Target, the DUF448 domain-containing protein from a Poribacteria bacterium: MAAMPIRTCIGCRGKFPKKDLLRFVRDAAGSLQTDPTGKLPGRGAYVCQSQACINVTFKSQKINNHLRSNLSRQVIDSFKQELLSLVSHGNVKGV

Starting antibody Fv: VH: QVQLQQSGAELMKPGASVKISCKATGYTFTSYFIAWVKQRPGHGLEWIGEIYIKYGLTNYNEKFKGKATFTADTSSNTAYMQLSSLTSEDSAVYYCARLSIDTFGMDYWGQGTTLTVSS VL: DIQMTQTTSSLSASLGDRVTISCRASQDIDDYLNWYQQKPDGTVKLLIYYTDNLQSGVPSRFSGSGSGTDYSLTISNLEQEDIATYFCQQKDDYPWTFGGGTKLEIK

Predicted starting complex, target first:
Amino acid sequence: MAAMPIRTCIGCRGKFPKKDLLRFVRDAAGSLQTDPTGKLPGRGAYVCQSQACINVTFKSQKINNHLRSNLSRQVIDSFKQELLSLVSHGNVKGV
Amino acid sequence: QVQLQQSGAELMKPGASVKISCKATGYTFTSYFIAWVKQRPGHGLEWIGEIYIKYGLTNYNEKFKGKATFTADTSSNTAYMQLSSLTSEDSAVYYCARLSIDTFGMDYWGQGTTLTVSS
Amino acid sequence: DIQMTQTTSSLSASLGDRVTISCRASQDIDDYLNWYQQKPDGTVKLLIYYTDNLQSGVPSRFSGSGSGTDYSLTISNLEQEDIATYFCQQKDDYPWTFGGGTKLEIK
Repeated sequence: MAAMPIRTCIGCRGKFPKKDLLRFVRDAAGSLQTDPTGKLPGRGAYVCQSQACINVTFKSQKINNHLRSNLSRQVIDSFKQELLSLVSHGNVKGV
Repeated sequence: QVQLQQSGAELMKPGASVKISCKATGYTFTSYFIAWVKQRPGHGLEWIGEIYIKYGLTNYNEKFKGKATFTADTSSNTAYMQLSSLTSEDSAVYYCARLSIDTFGMDYWGQGTTLTVSS
Repeated sequence: DIQMTQTTSSLSASLGDRVTISCRASQDIDDYLNWYQQKPDGTVKLLIYYTDNLQSGVPSRFSGSGSGTDYSLTISNLEQEDIATYFCQQKDDYPWTFGGGTKLEIK
């Protein structure tokens, strides 16, 4: 039986195949970026490609604890809007 | 309109196994989880577990591992829960429900299936 | 497992009243709290998700609030159809656990 990598969505806390989730990371410059290949270095997290999960994930500063970061509200909100834009442009997971 | 139709009431002997069905209509079956919930008379609700239909990916409450087994048939849009080695503690109403990622909750429920296990 | 406690198991109120049903978690659940209504015939509906979001088709007299470990469901202007048992459920960590329920009756 082939193993299917499973990750937890940081938004809804559900378990999904890794390939259904979007990885994002904190880079060395203190910014956030998406990691579509899963190969970027740094501490990251996984989120469903859905508006609900993205909104919840970036609602509070608690994302800093998960990423071991000190991102400002402005940086977090800017990245949230970037992810919402990606989801609306056809990177939508079936729900 | 979303509907989940469960199989009828069951009367079983201790030690037997039973398979409860949950037929889904009105939505894309493979795009959602089906959750299973137990309710004993006068008790609250217990989440038994869930299955992500697209991949057959199951996640069980530890209390029900070895007791409950989830399967699905995508050709008939039907989810199943098998309960094994029945005891009187398994007597309950069992629900299936669709789990939505958009609401983080069980947004549509089946009508319930009453299971009675008597010696 | 995260324990969900609804200390009031039964509640009586009059038509038109404002009713608040409480739910407490054994740890911070970060607003991952849903409310369900179970009618006497066994029919179950999702009312509120993620603490304060109203499910489509649910009357606006239902509202949710809370944070951390303490959450509430409020029903304003109580109606006869609100006779039911109300359950909270946390969705912060597996297993997804429910409160014991609060049965609402109209006197």

The site included a stretch running from I10 to P17, the nearby I6, K19 and D20, and helical residues A52, C53, V56 and K62. At the start, the heavy chain covered mostly hydrophobic surface around F16, P17 and A52, while light-chain aspartates paired with R13 and K62. Binder residues carry H: or L: for their chain and are numbered sequentially along it; bare residues belong to the target. Every structure and outcome here was computed, and no binding was measured.

Trial 1, H:S31V + H:L57I + L:D92N, ranked lower than the starting design. The branched isoleucine kept I6 and P17 but lost F16, and the salt bridge from L:D92 to R13 became a neutral hydrogen bond. Either loss may have mattered; H:31 made no steady contact in either form.

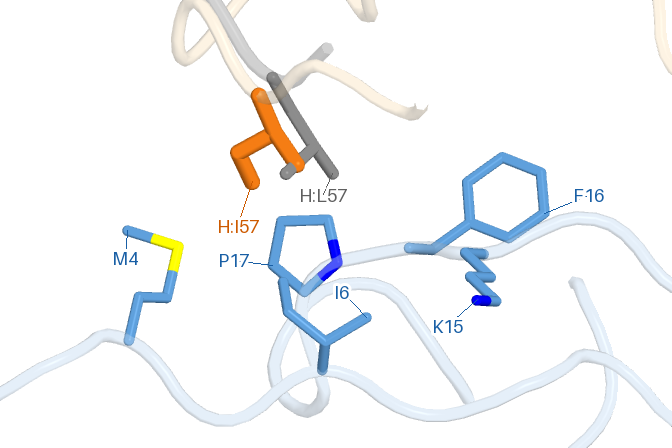
H:L57I beside I6, F16 and P17, with the old side chain gray, the new one orange and the target blue. Dashes in these pictures mark polar contacts in a single prediction; the description keeps to bonds found in a majority of the models.

In trial 2, H:L57I + H:F104Y + L:D30R scored below the incumbent, still the starting design. Arginine replaced salt bridges to R13 and K62 with a probably repulsive approach to R13. The pose shifted: H:Y104 left A52, C53 and V56 for G14 and F16, and L:Y32 lost its hydrogen bond to the G11 backbone.

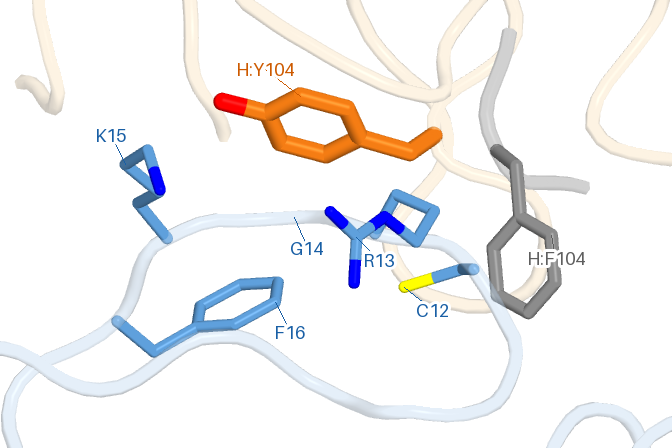
H:F104Y near C12, G14 and F16, with the old binder laid onto the new pose.

Trial 3 introduced L:D28I + L:D31N + L:Y32N and ranked far lower. No reliable pose emerged. L:D28 had paired with K62, and L:Y32 had both packed and hydrogen-bonded at G11 and R13, a double role that the short asparagine probably could not fill.

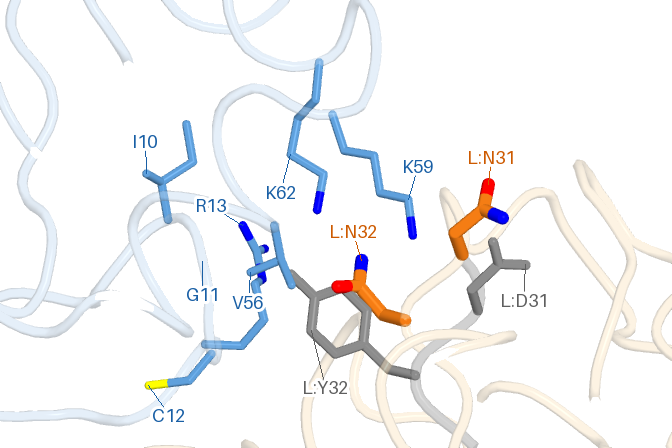
L:Y32N and L:D31N near G11, R13, V56 and K59.

With H:Y32K + H:Y55L + H:N59L, trial 4 scored far below the incumbent. Its placement was uncertain. Of the replaced residues, only H:Y55 had been well engaged, lying against M4, P17 and K19 and hydrogen-bonding to D20, which a leucine side chain cannot do.

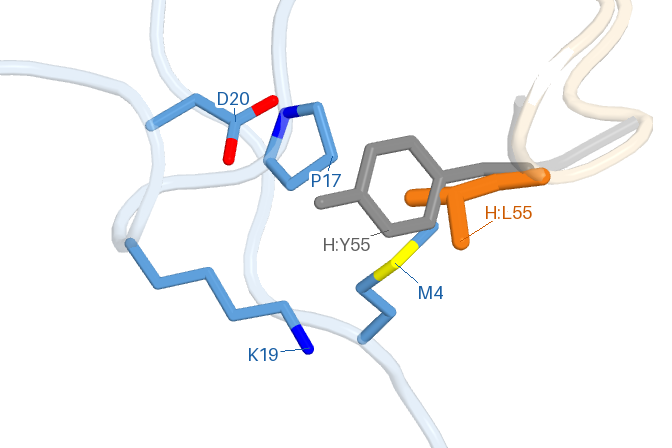
H:Y55L near M4, P17, K19 and D20, with the variant laid onto the earlier pose.

Trial 5, H:F104L + L:Y50V + L:Y94F, ranked lower. It too lacked a dependable pose. Two rings that had covered V56 were gone, as was the tyrosine hydroxyl at L:94, the likely partner of the K15 backbone.

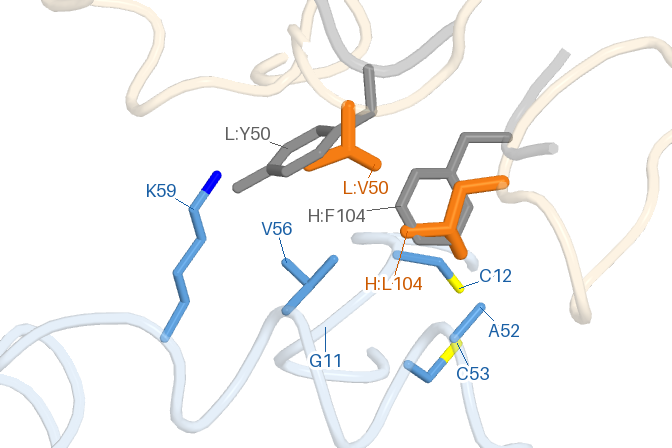
H:F104L and L:Y50V around C12, A52, C53 and V56.

Trial 6 made H:S100I + H:D102P + H:T103L, scored above the starting design and became the incumbent. These CDR-H3 positions had contributed almost no contact. Now H:P102 rested on C12 and G14, and H:L103 covered C12, A52 and V56, taking over much of the role of H:F104. Nonpolar side chains plausibly suited this nonpolar patch, although H:I100 stayed out of steady contact.

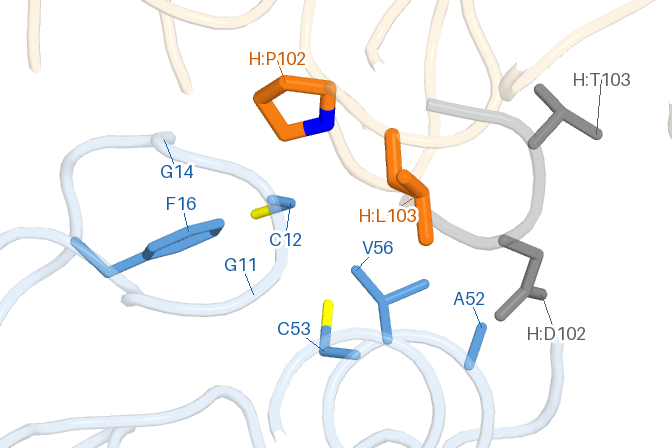
H:T103L and H:D102P against C12, G14, A52 and V56, with the old binder laid onto the new pose.

In trial 7, L:D31E + L:Y50V + L:D93S ranked lower. The longer glutamate reached K59 for a salt bridge, but valine lost the tyrosine's hold on V56, and L:93 remained uninvolved. The exposed ion pair may have been worth less than the lost packing.

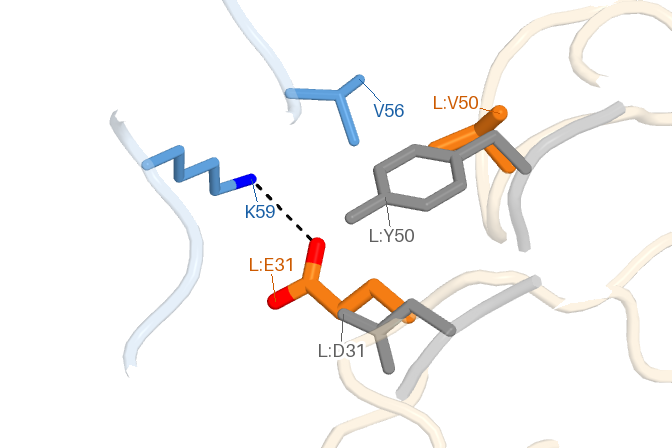
L:Y50V and L:D31E near V56 and K59.

Trial 8, H:Y55N + H:I100D + L:D92Y, scored about level with the incumbent and was not kept. Asparagine retained only P17 from the contacts of H:Y55, while H:D100 grazed N91. L:Y92 kept a backbone hydrogen bond to R13 and exchanged the salt bridge for packing. New CDR-H3 contacts with C12, K93 and V95 may have offset the losses.

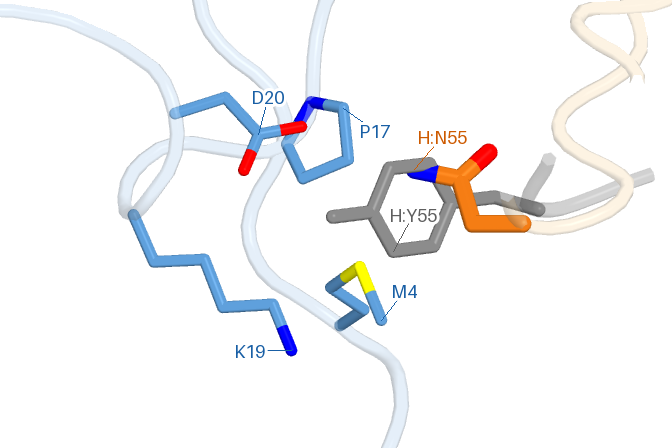
H:Y55N beside M4, P17, K19 and D20.

H:G105L + L:D31E + L:D52N ranked higher in trial 9, and all three substitutions were carried forward. None touched the target steadily, so their own contacts do not explain the gain. H:F104, however, settled onto C12, G14 and F16, perhaps because replacing the flexible glycine next to it reshaped the loop.

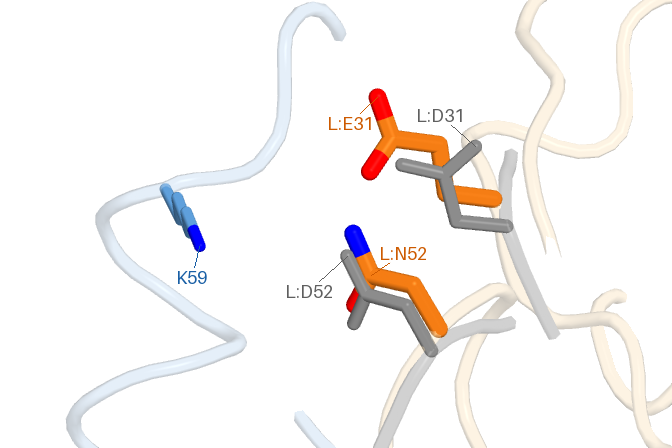
L:D31E and L:D52N in the vicinity of K59.

Trial 10 brought H:I100G + H:P102Y + H:F104S and scored far below the new incumbent. H:102 moved from V95 to A52, serine only brushed the surface that H:F104 had covered, and H:I101 lost F16. Reduced hydrophobic burial and a looser loop were plausible causes.

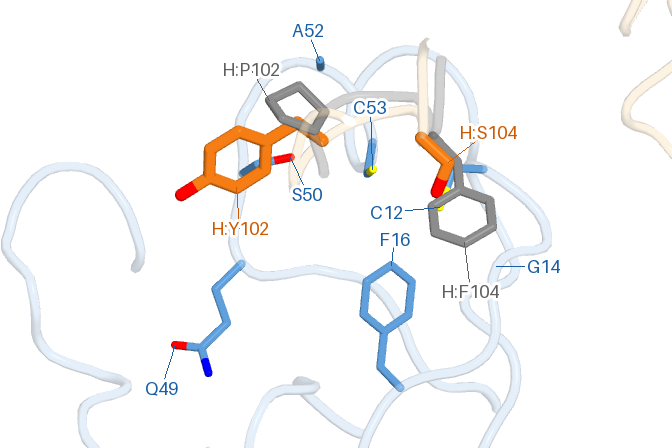
H:P102Y and H:F104S near C12, G14, F16 and A52.

For trial 11, H:Y32R + H:L57R + H:L103Q ranked far lower. The complex could not be placed with confidence. H:L57 had lain on I6 and P17, and H:L103 on A52, C53 and V56, so charged or polar groups probably fitted poorly in their place.

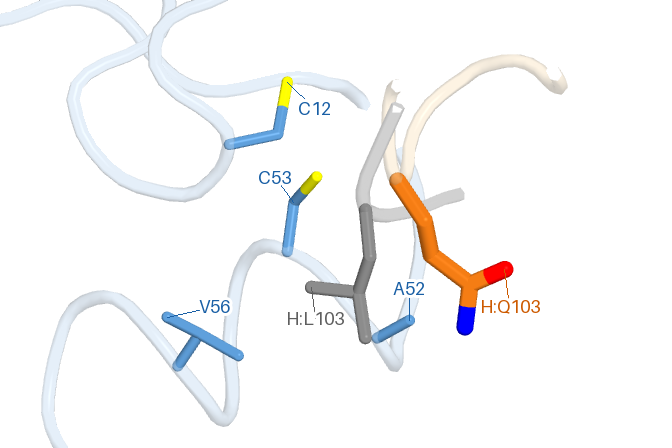
H:L103Q near C12, A52, C53 and V56.

Trial 12, L:D30N + L:D92Y + L:Y94T, scored far below the incumbent. L:N30 lost the hydrogen bond to S60 and scarcely reached K62, while L:Y92 gave up the R13 salt bridge. Threonine abandoned G14 and K15. Since L:D92Y had been part of a tie in trial 8, suspicion fell more on the other two.

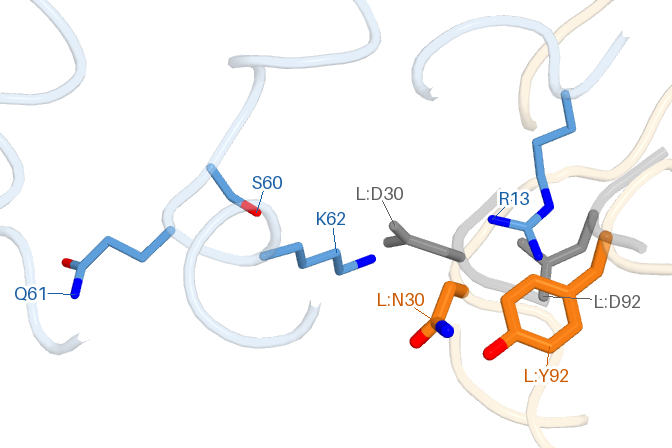
L:D30N and L:D92Y beside R13, S60 and K62.

In trial 13, H:I101V + L:Y32R + L:Y94L ranked far lower. No trustworthy pose remained. The substitutions trimmed a side chain touching F16 and C48 and removed two tyrosines bonded to the G11 and K15 backbones. Arginine at L:32 may also have been repelled by R13.

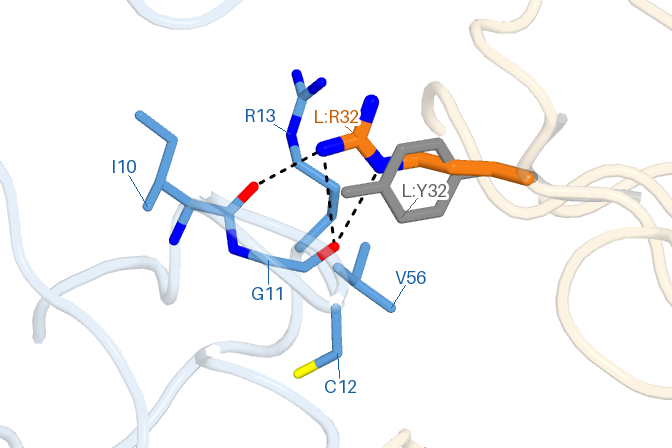
L:Y32R near G11, R13 and V56.

Trial 14 combined H:F33Y + H:Y52R + L:D92E and scored far below the incumbent. The contacts did not explain so large a drop. H:Y33 kept F16 and added a hydrogen bond to the K15 backbone, H:R52 kept P17 and paired with D20, and L:E92 still paired with R13. H:Y55 merely switched its hydrogen bond from D20 to K19.

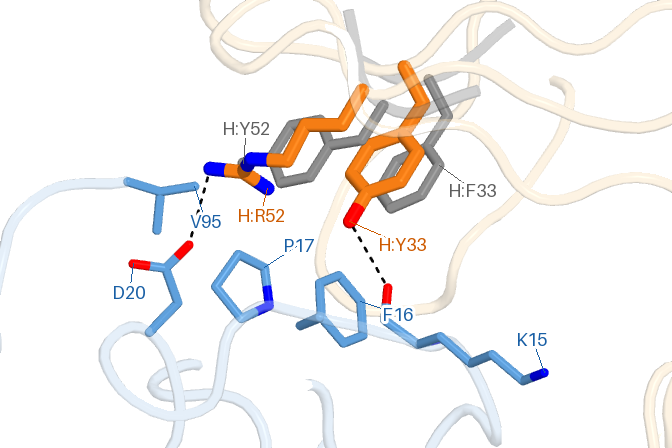
H:Y52R and H:F33Y beside K15, F16, P17 and D20.

With H:Y55D + H:L103N + L:D92E, trial 15 ranked far lower. Aspartate paired with K19 but lost P17 and sat close to the like-charged D20. H:N103 left A52, C53 and V56 for G14 and F16, while L:E92 preserved the R13 salt bridge. Repulsion and lost hydrophobic cover were the likelier costs.

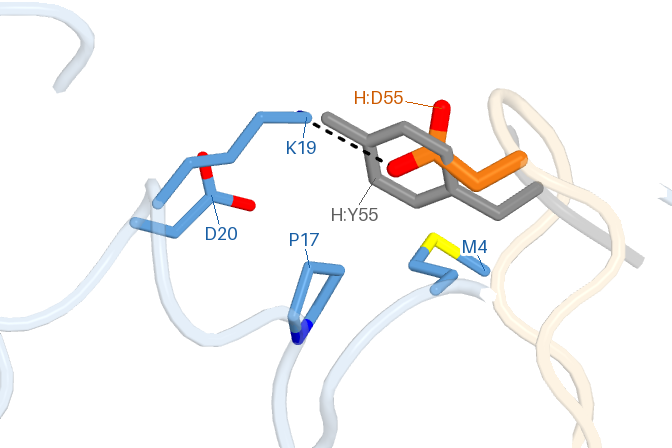
H:Y55D among M4, P17, K19 and D20.

Trial 16, H:Y55N + L:D92F + L:Y94F, scored far below the incumbent. Its pose was unreliable. The side-chain groups suited to bonding with D20, R13 and the K15 backbone had all changed at once, and the tie in trial 8 argued against blaming H:Y55N alone.

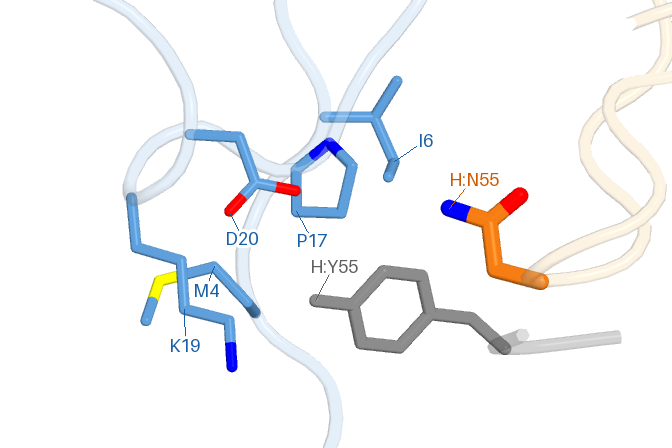
H:Y55N near M4, P17, K19 and D20.

In trial 17, H:F33Y + H:L57Q + H:L103R ranked far lower. Again no convincing complex formed. As in trial 11, the leucines covering I6 and the A52 patch had both given way to polar or charged residues, probably a greater disruption than a hydroxyl added beside F16.

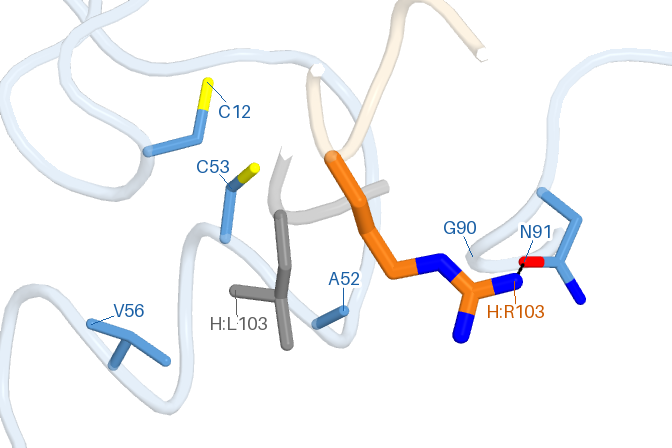
H:L103R near C12, A52, C53 and V56.

Trial 18, H:F33Y + L:D30Y + L:Y94R, ranked higher and became the incumbent. L:Y30 held S60 through its backbone, spread across Q61, K62 and N65, and hydrogen-bonded to N65. H:Y33 added its bond to the K15 backbone, and L:R94 bonded to the R13 backbone while packing on K15 despite their shared charge. Together these gains apparently outweighed H:Y55 losing K19 and D20.

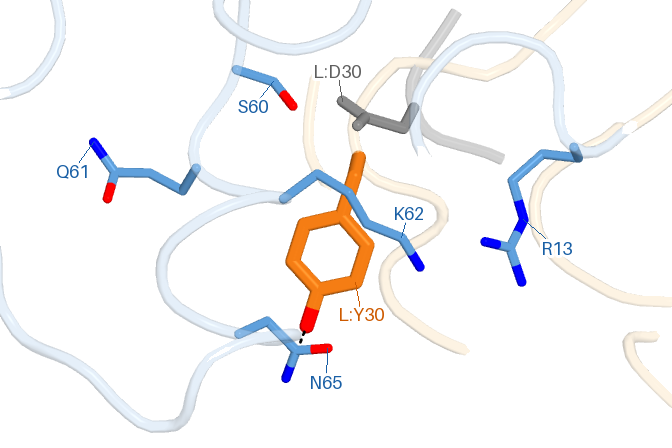
L:D30Y against S60, Q61, K62 and N65.

That design was the best overall. It kept the substitutions of trials 6, 9 and 18, ranked far higher than the start and had a confidently predicted interface.

Final Fv: VH: QVQLQQSGAELMKPGASVKISCKATGYTFTSYYIAWVKQRPGHGLEWIGEIYIKYGLTNYNEKFKGKATFTADTSSNTAYMQLSSLTSEDSAVYYCARLIIPLFLMDYWGQGTTLTVSS VL: DIQMTQTTSSLSASLGDRVTISCRASQDIYEYLNWYQQKPDGTVKLLIYYTNNLQSGVPSRFSGSGSGTDYSLTISNLEQEDIATYFCQQKDDRPWTFGGGTKLEIK

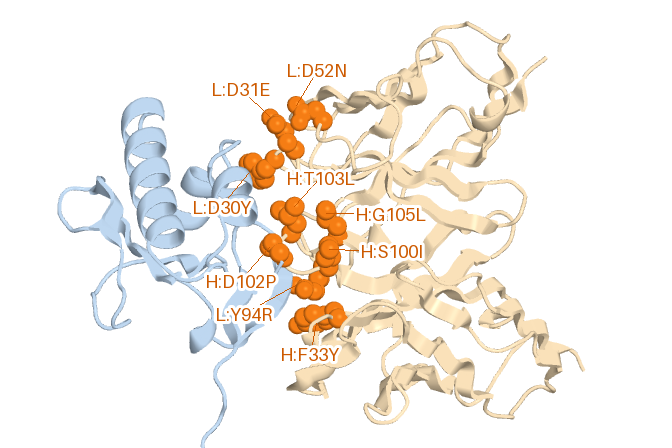
The final complex, with the target pale blue, the binder pale orange and side chains that differ from the start as orange spheres.

Because substitutions always came in threes, the preferences at single positions remain inferences. The predictions favored a hydrophobic heavy-chain face: H:L57 on I6, H:I101 and H:F104 at F16, H:L103 on A52 and C53, and proline at H:102. Around this, they favored aromatic rings that could also hydrogen-bond, with H:Y33 at the K15 backbone, L:Y32 at the I10 and G11 backbone, and L:Y30 along Q61, K62 and N65. Tyrosines also held F16 from H:52, M4 and P17 from H:55, and V56 from L:50. Aspartate at L:92, paired with R13 or finally K62, was never improved upon, while L:94 suited tyrosine or arginine, both able to reach the target's backbone.

The predictions disfavored polar or charged residues at H:57 and H:103, smaller side chains at H:104 and L:50, and loss of the L:32 ring. Arginine at L:30 or L:32 near R13 and aspartate at H:55 near D20 also appeared only in lower-ranked designs. New salt bridges were no guarantee of progress, and the modelled target tended to reward close packing supported by hydrogen bonds to its backbone.